Researcher: A tyrosine on a target helix, with several binder side chains gathered around it, marks this site on the perlucin-like protein of Mytilus californianus.

The target sequence is: MFSSDALSWYLAESSCRGHGARLAEVTTKAQSDYLISMVKILKNGHEYWLGGRDDIIEGTWQWASSDRVFTYTAWGPSNPSNSGGNEDCLHLHDFGSDGIKWNDILCQRAMKFICEKQLDSDNSEIIG

The starting minibinder, 71 residues long, is: MSPEMRAKIERLIARDDLSPETKADLAALLRADDEIEREAAARGPGARPLYPEESLEELIRFVAERHRREQ

The two are predicted to dock like this:
């Protein structure tokens, strides 16, 4: 789902959960390409929250719903900035000639967001 | 994506009245979806995100209506 409303990261995540979804977790280039194509076609702005944060384990970027540390990344130039002390959240950002890439920014910013659902629940594997 | 949704997007790509840029973006969307399906088959079920088809239906309506208004 591509939202029409702009919310802080936490409210966006809550809104996705209210629809049985989560903020999008992008773990492959193909997933990234899919979302970027949608953003370009919709022409509704290029700024969208994704489900990544770096304050769950200080200094470590991970996906908030799956609790997985980032492996695939698509950071824009000189990012993540890691401003220190500040709460940072992941969003898509338009870097002009460098394209739509990942950026980190204050989680309190109001921003549109992307929700995703998983076809198969993998929650049972977490408990073993 | 569903075969029905893919067919709708392919029909949009076939339209003479859409810009080359929009057609390229739609084609890139289809290529990315194909790769996601291949990755899911290689990685197992938990690696596959589902983006609701309501968003795809909105996209198709938006593209079709935007171009019609531009005429």

Modeller: The structures and binding effects are all model predictions, so experiments might show something different. That tyrosine is the target's Y34. The binder's second helix lies along it, the third helix meets target M38, I41 and L42, and a short strand pairs with target K117. Each step makes a substitution in the template, meaning the best design so far.

Researcher: Binder R43, in the second helix, has no stable contact with the target. Does R43->Y strengthen binding?

Modeller: No, predicted binding stays about the same. The tyrosine finds no lasting partner either, and the template keeps R43.

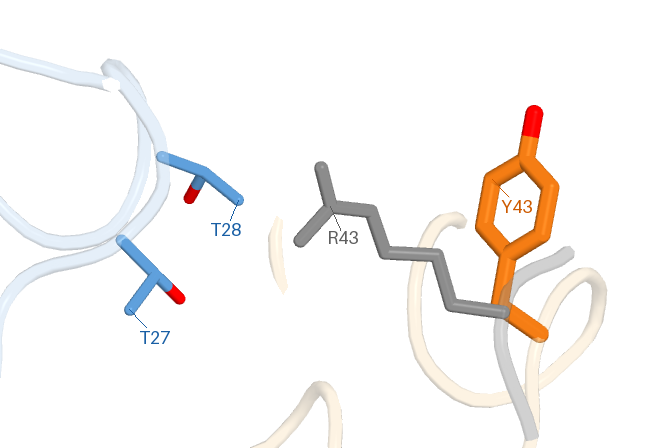
R43->Y near target T27 and T28, with the old side chain in gray, the new one in orange and target residues in blue. Each close-up shows one of several predicted models, with close polar atoms joined by dashes; the text goes by what most predictions agree on, which may be fewer bonds.

Researcher: Binder G46 sits in a loop, also without a steady partner. Is G46->S a stronger binder, a weaker binder or no change?

Modeller: No change is predicted. The serine only grazes target L119, probably too lightly to matter, and G46 stays.

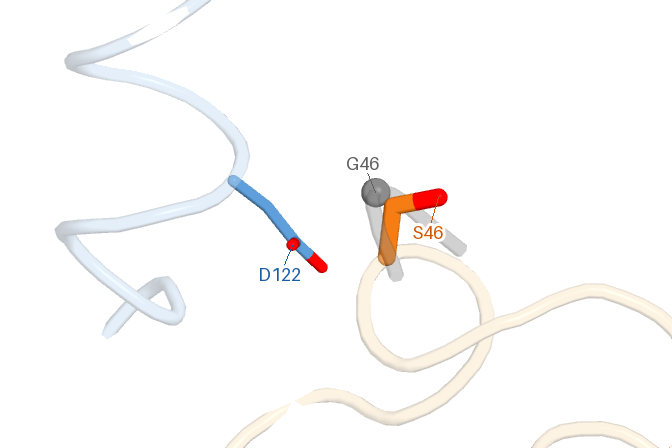
G46->S, shown with target D122.

Researcher: Binder A32, in the second helix, rests against target D33 and Y34. Imagine a version differing only by A32->R. How would its affinity compare?

Modeller: Its predicted affinity is far lower than the template's. The binder has no reliable placement, so there are no new contacts to interpret. Possibly a long, charged side chain cannot fit where a methyl group sits between the helices.

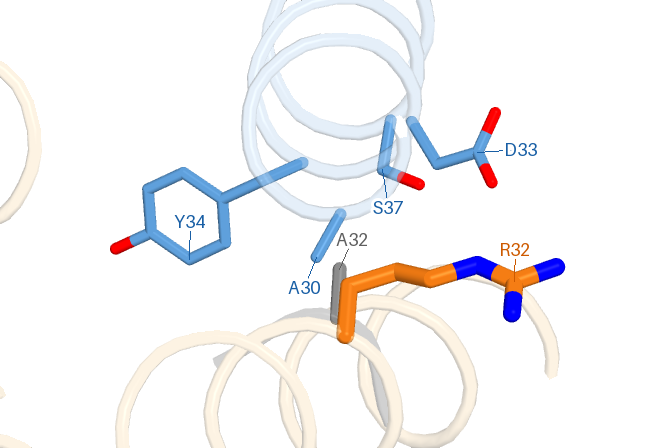
A32->R, shown with target A30, D33, Y34 and S37.

Researcher: On the same helix, binder L29 lies against target Y34, S37 and M38. Would L29->S bind better or worse than the template?

Modeller: Worse, by the prediction. Serine hardly reaches those residues, and binder D33 loses its contact with target Y34. A small polar group likely leaves this largely nonpolar patch poorly covered.

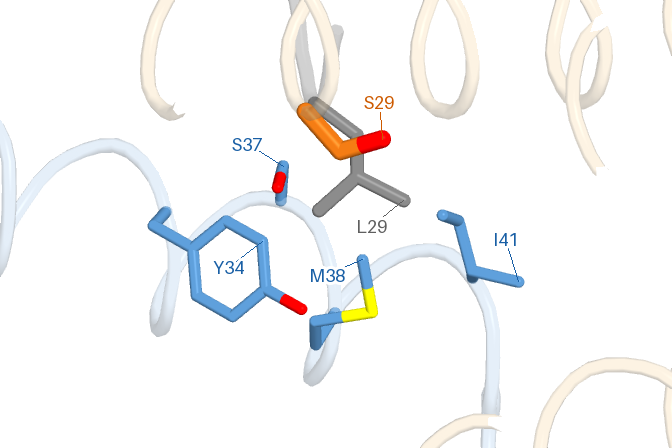
L29->S, shown with target Y34, S37, M38 and I41.

Researcher: Binder L59, in the third helix, nestles among target M38, I41 and L42. Is L59->N a gain, a loss or neutral?

Modeller: A predicted loss. Asparagine keeps only target L42, and the binder shifts: its V63 meets target I41, while its L50 stops packing against target K117. An amide seems a poor replacement for leucine in a hydrophobic cluster.

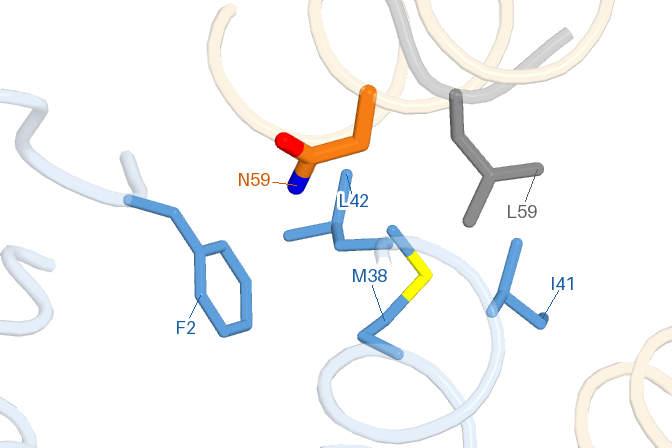
L59->N, shown with target F2, M38, I41 and L42.

Researcher: Binder L50, in the strand, shares a backbone hydrogen bond with target K117 and touches both K117 and L119. Which way, if any, does L50->W move binding?

Modeller: Upward: predicted binding improves, and W50 enters the template. Tryptophan trades those partners for target Q31, Y34, L35 and E116, with hydrogen bonds to E116 and the backbone of target E25. Binder E53 also gains packing and a backbone hydrogen bond with target M1, plus a hydrogen bond to target H19. The large indole may help by bridging the target's helix and strand.

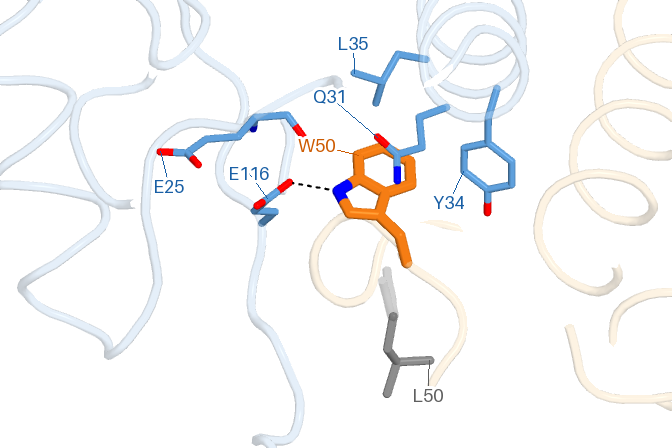
L50->W, with the old binder laid onto the new pose, shown with target E25, Q31, Y34, L35 and E116.

Researcher: Next along the strand, binder Y51 leans on target Y34. Does Y51->W strengthen binding?

Modeller: No, modelled binding gets weaker. Tryptophan still meets target Y34, but binder W50 loses its hydrogen bond to target E25, binder P52 leaves target L35, and binder E53 loses its backbone bond to target M1. The larger ring may unseat its neighbours.

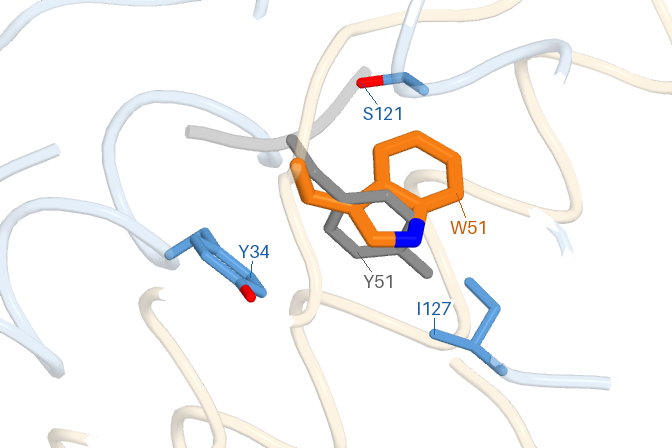
Y51->W, shown with target Y34, S121 and I127.

Researcher: Take the same binder Y51, against target Y34. Where does Y51->V belong: stronger, weaker or unchanged?

Modeller: With the weaker binders, as predicted against the template. Valine touches target Y34 too, but the pose moves and the same neighbouring contacts go. Since both a larger and a smaller residue fall short, tyrosine's shape may be what positions the strand.

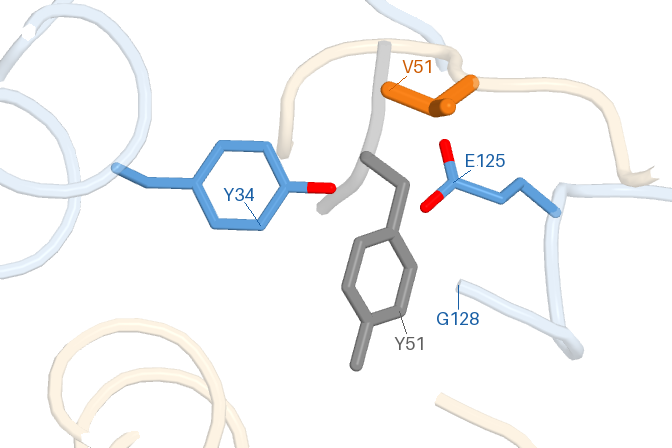
Y51->V, with the old binder laid onto the new pose, shown with target Y34, E125 and G128.

Researcher: Binder D25, in the second helix, contacts target K40 and I41. How would affinity compare with D25->V as the only difference?

Modeller: It is expected to be lower. Valine keeps both partners and adds target S37, yet binder W50 loses target E25, Q31 and Y34. Aspartate's charge may suit the nearby lysine, though the local contacts don't explain the distant losses.

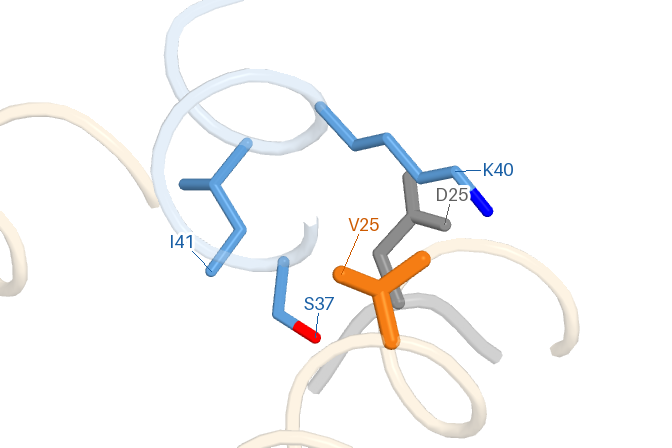
D25->V, shown with target S37, K40 and I41.

Researcher: Further along that helix, binder I36 sits against target A30, Q31 and Y34. Would I36->Y bind better or worse?

Modeller: Far worse, in the prediction. Tyrosine touches the same residues, but binder D25 parts from target K40, and binder W50 loses its hydrogen bonds to target E25 and E116. The ring is probably too bulky for a spot whose target residues also serve W50.

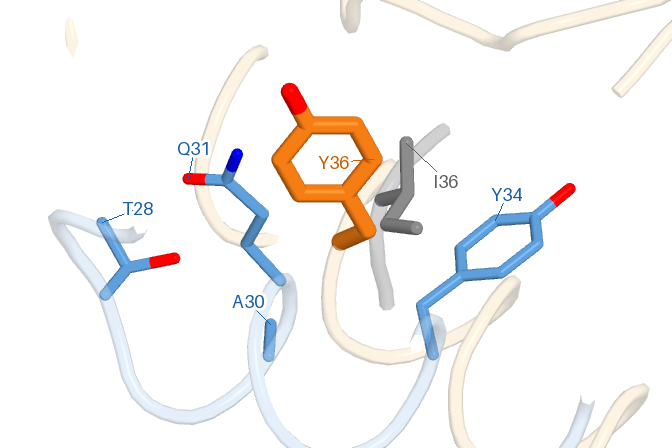
I36->Y, shown with target T28, A30, Q31 and Y34.

Researcher: Binder W50 contacts target Q31, Y34, L35 and E116, and hydrogen-bonds to target E25 and E116. How would you label W50->V: gain, loss or neutral?

Modeller: A loss in computed binding. Valine merely brushes target E116, K117 and L119, and binder E53 loses its backbone bonds to target M1 and C115. Like the original leucine, it lacks the indole's reach and hydrogen-bond donor, which may explain the difference.

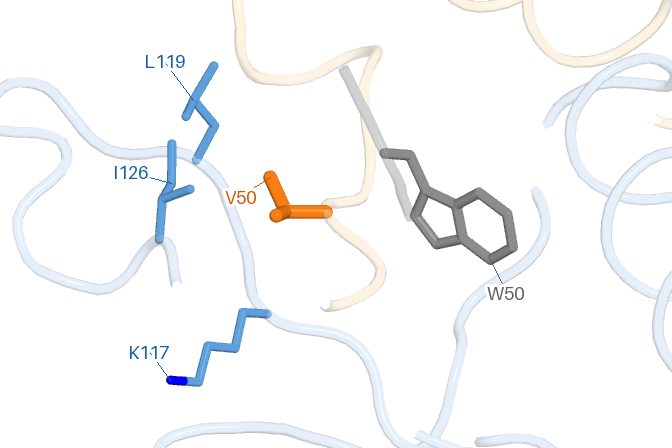
W50->V, with the old binder laid onto the new pose, shown with target K117, L119 and I126.

Researcher: Binder F62, in the third helix, touches target L42. In which direction does F62->N take binding?

Modeller: Neither: predicted binding is roughly level. Asparagine skims target I41 and L42, while binder P52 loses target L35 and binder E53 loses target M1. The ring appears dispensable, and those lost contacts need not signal a weaker design on their own. The template keeps F62.

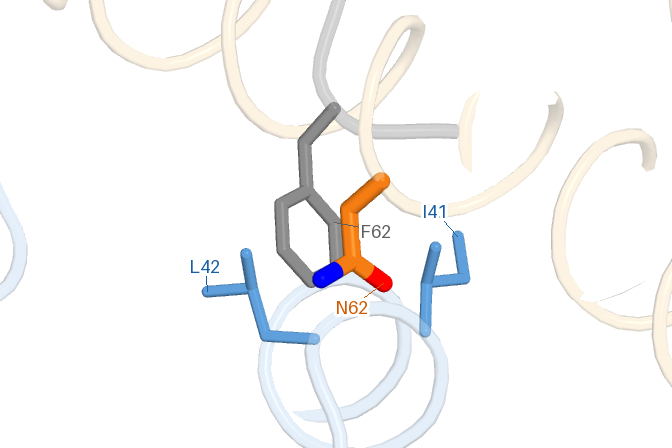
F62->N, shown with target I41 and L42.

Researcher: In this template, binder L29 rests on target Y34 and S37. Does L29->F strengthen binding?

Modeller: No, it is predicted to weaken it. Phenylalanine adds target M38 and I41, but binder W50 loses its hydrogen bond to target E25. Taken with the serine result, this suggests that leucine's fit matters more than touching extra residues.

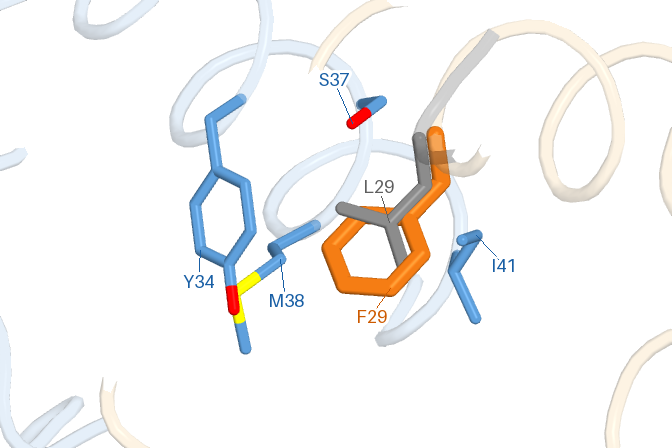
L29->F, shown with target Y34, S37, M38 and I41.

Researcher: Binder L26, in the second helix, meets target I41. Does L26->A sort as stronger, weaker or no change?

Modeller: Weaker, according to the prediction. Alanine scarcely reaches target I41, and binder P52 and E53 lose target L35 and M1, respectively. Leucine's length is probably needed to cover that nonpolar side chain.

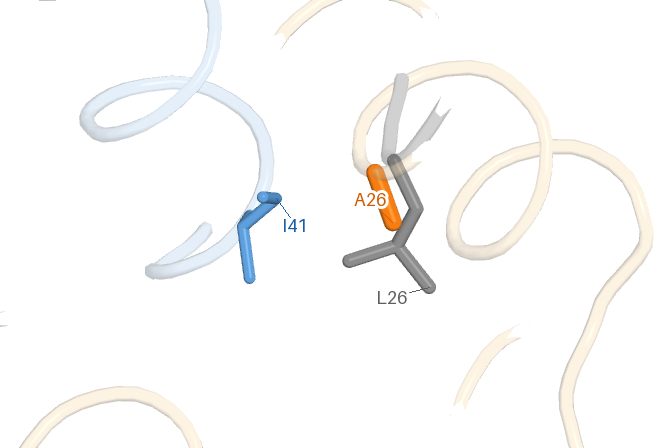
L26->A, shown with target I41.

Researcher: Binder E39, on the same helix, touches target T28 and hydrogen-bonds to it. If only E39->L changes, what happens to affinity?

Modeller: Computed affinity is lower. Leucine makes just a glancing contact with target A30. Binder W50 loses target E25 and Y34, and binder E53 no longer packs against target M1. The likely cause is that leucine's side chain cannot accept a hydrogen bond.

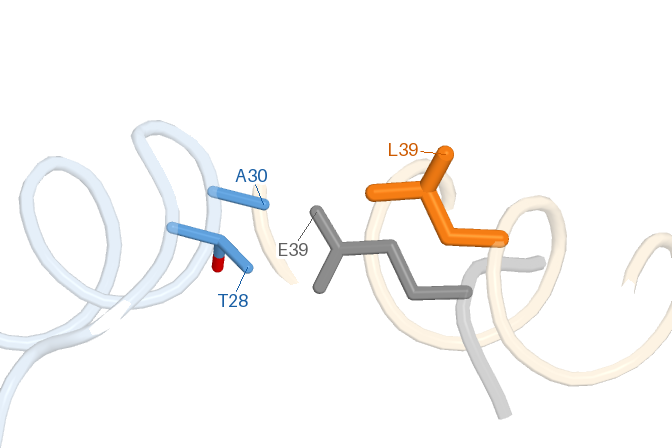
E39->L, shown with target T28 and A30.

Researcher: Binder S55, in the loop after the strand, lies against target F2. Would S55->L bind better or worse?

Modeller: Worse than the template, as modelled. Leucine reaches target M1, F2 and M38, but the binder moves. Its R48 gains target L119, its W50 loses the hydrogen bonds to target E25 and E116, and its P52 leaves target Y34. Making room for leucine seems to cost more than it returns.

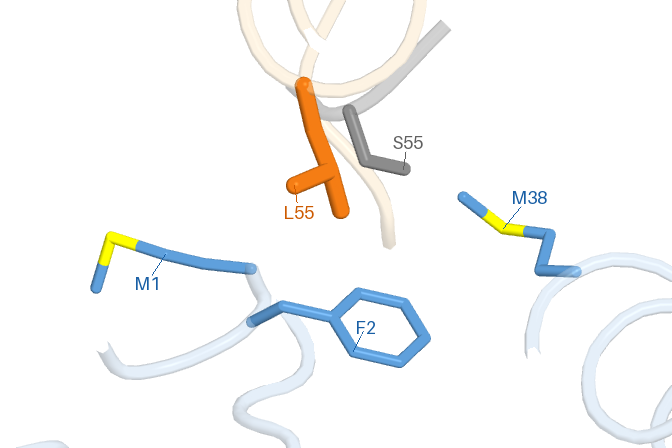
S55->L, shown with target M1, F2 and M38.

Researcher: Starting again from binder S55 on target F2, is S55->I a gain, a loss or neutral?

Modeller: A predicted loss. Isoleucine contacts target F2, M38 and I114, and the pose again changes. Binder W50 loses its bond to target E25, binder P52 leaves target L35, and binder E53 loses its backbone bond to target M1. Both substitutions suggest there is little room for a larger hydrophobic group.

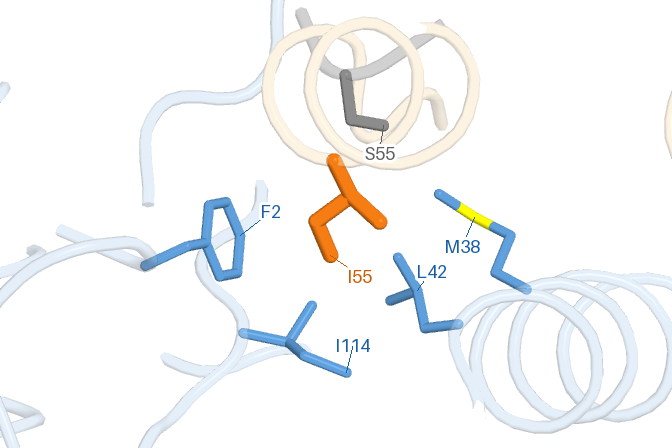
S55->I, shown with target F2, M38, L42 and I114.

Researcher: In the same loop, binder E53 has backbone bonds with target M1 and C115, touches target M1, E116 and K117, and hydrogen-bonds to target H19. Which way does binding go with E53->Y?

Modeller: Sharply upward in the prediction, and Y53 joins the template. Tyrosine keeps the backbone bond to target M1 and lies against target M1, A21, C115, E116 and K117, giving up the other hydrogen bonds. Binder R48 and P49 gain backbone bonds to target Q118 and L119, respectively. Binder W50 leaves target E25, Q31 and Y34 and picks up target R22. The ring probably fills this surface better than glutamate and helps the neighbouring backbone align with the target's strand.

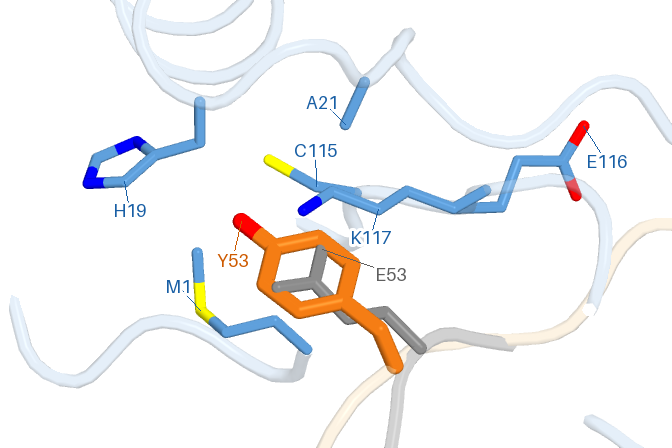
E53->Y, shown with target M1, H19, A21, C115, E116 and K117.

Researcher: Which design comes out best overall?

Modeller: The one carrying L50->W and E53->Y, predicted to bind far better than the start, with a confidently modelled interface.

Its sequence is: MSPEMRAKIERLIARDDLSPETKADLAALLRADDEIEREAAARGPGARPWYPYESLEELIRFVAERHRREQ

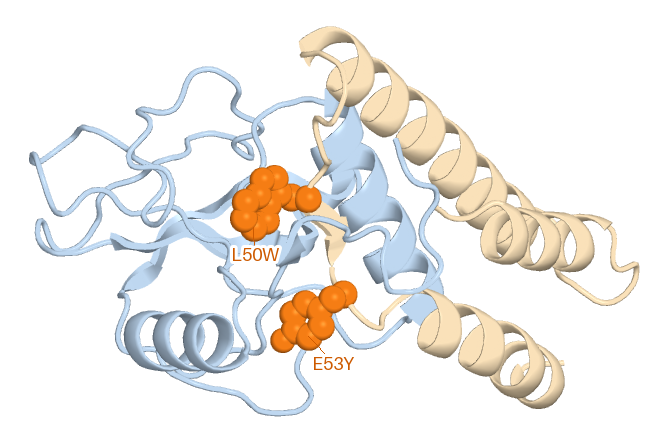
The whole final complex, with the target in pale blue, the binder in pale orange and the side chains from L50->W and E53->Y as orange spheres.

Researcher: What does this target want from a binder?

Modeller: The predictions favor aromatic residues in and just after the binder's strand: W50 against target R22 and E116 to Q118, Y51 on target Y34, and Y53 between target M1 and the C115 to K117 stretch, all supported by backbone hydrogen bonds. The benefit of Y53 is seen only with W50 present. The bond from binder W50 to target E25 vanishes in many weaker variants but also in the best design, so it is no requirement.

Along the target's helix, they favor medium aliphatic side chains at binder L26, L29, I36 and L59, a small A32, and acidic D25 and E39 near target K40 and T28. Binder positions 43, 46 and 62 tolerate the substitutions tried. Avoid added bulk at binder 32 and 36 above all, and also at 29, 51 and 55. Avoid, too, shrinking binder W50 or Y51, making the helical contact leucines small or polar, and exchanging those acids for hydrophobic residues.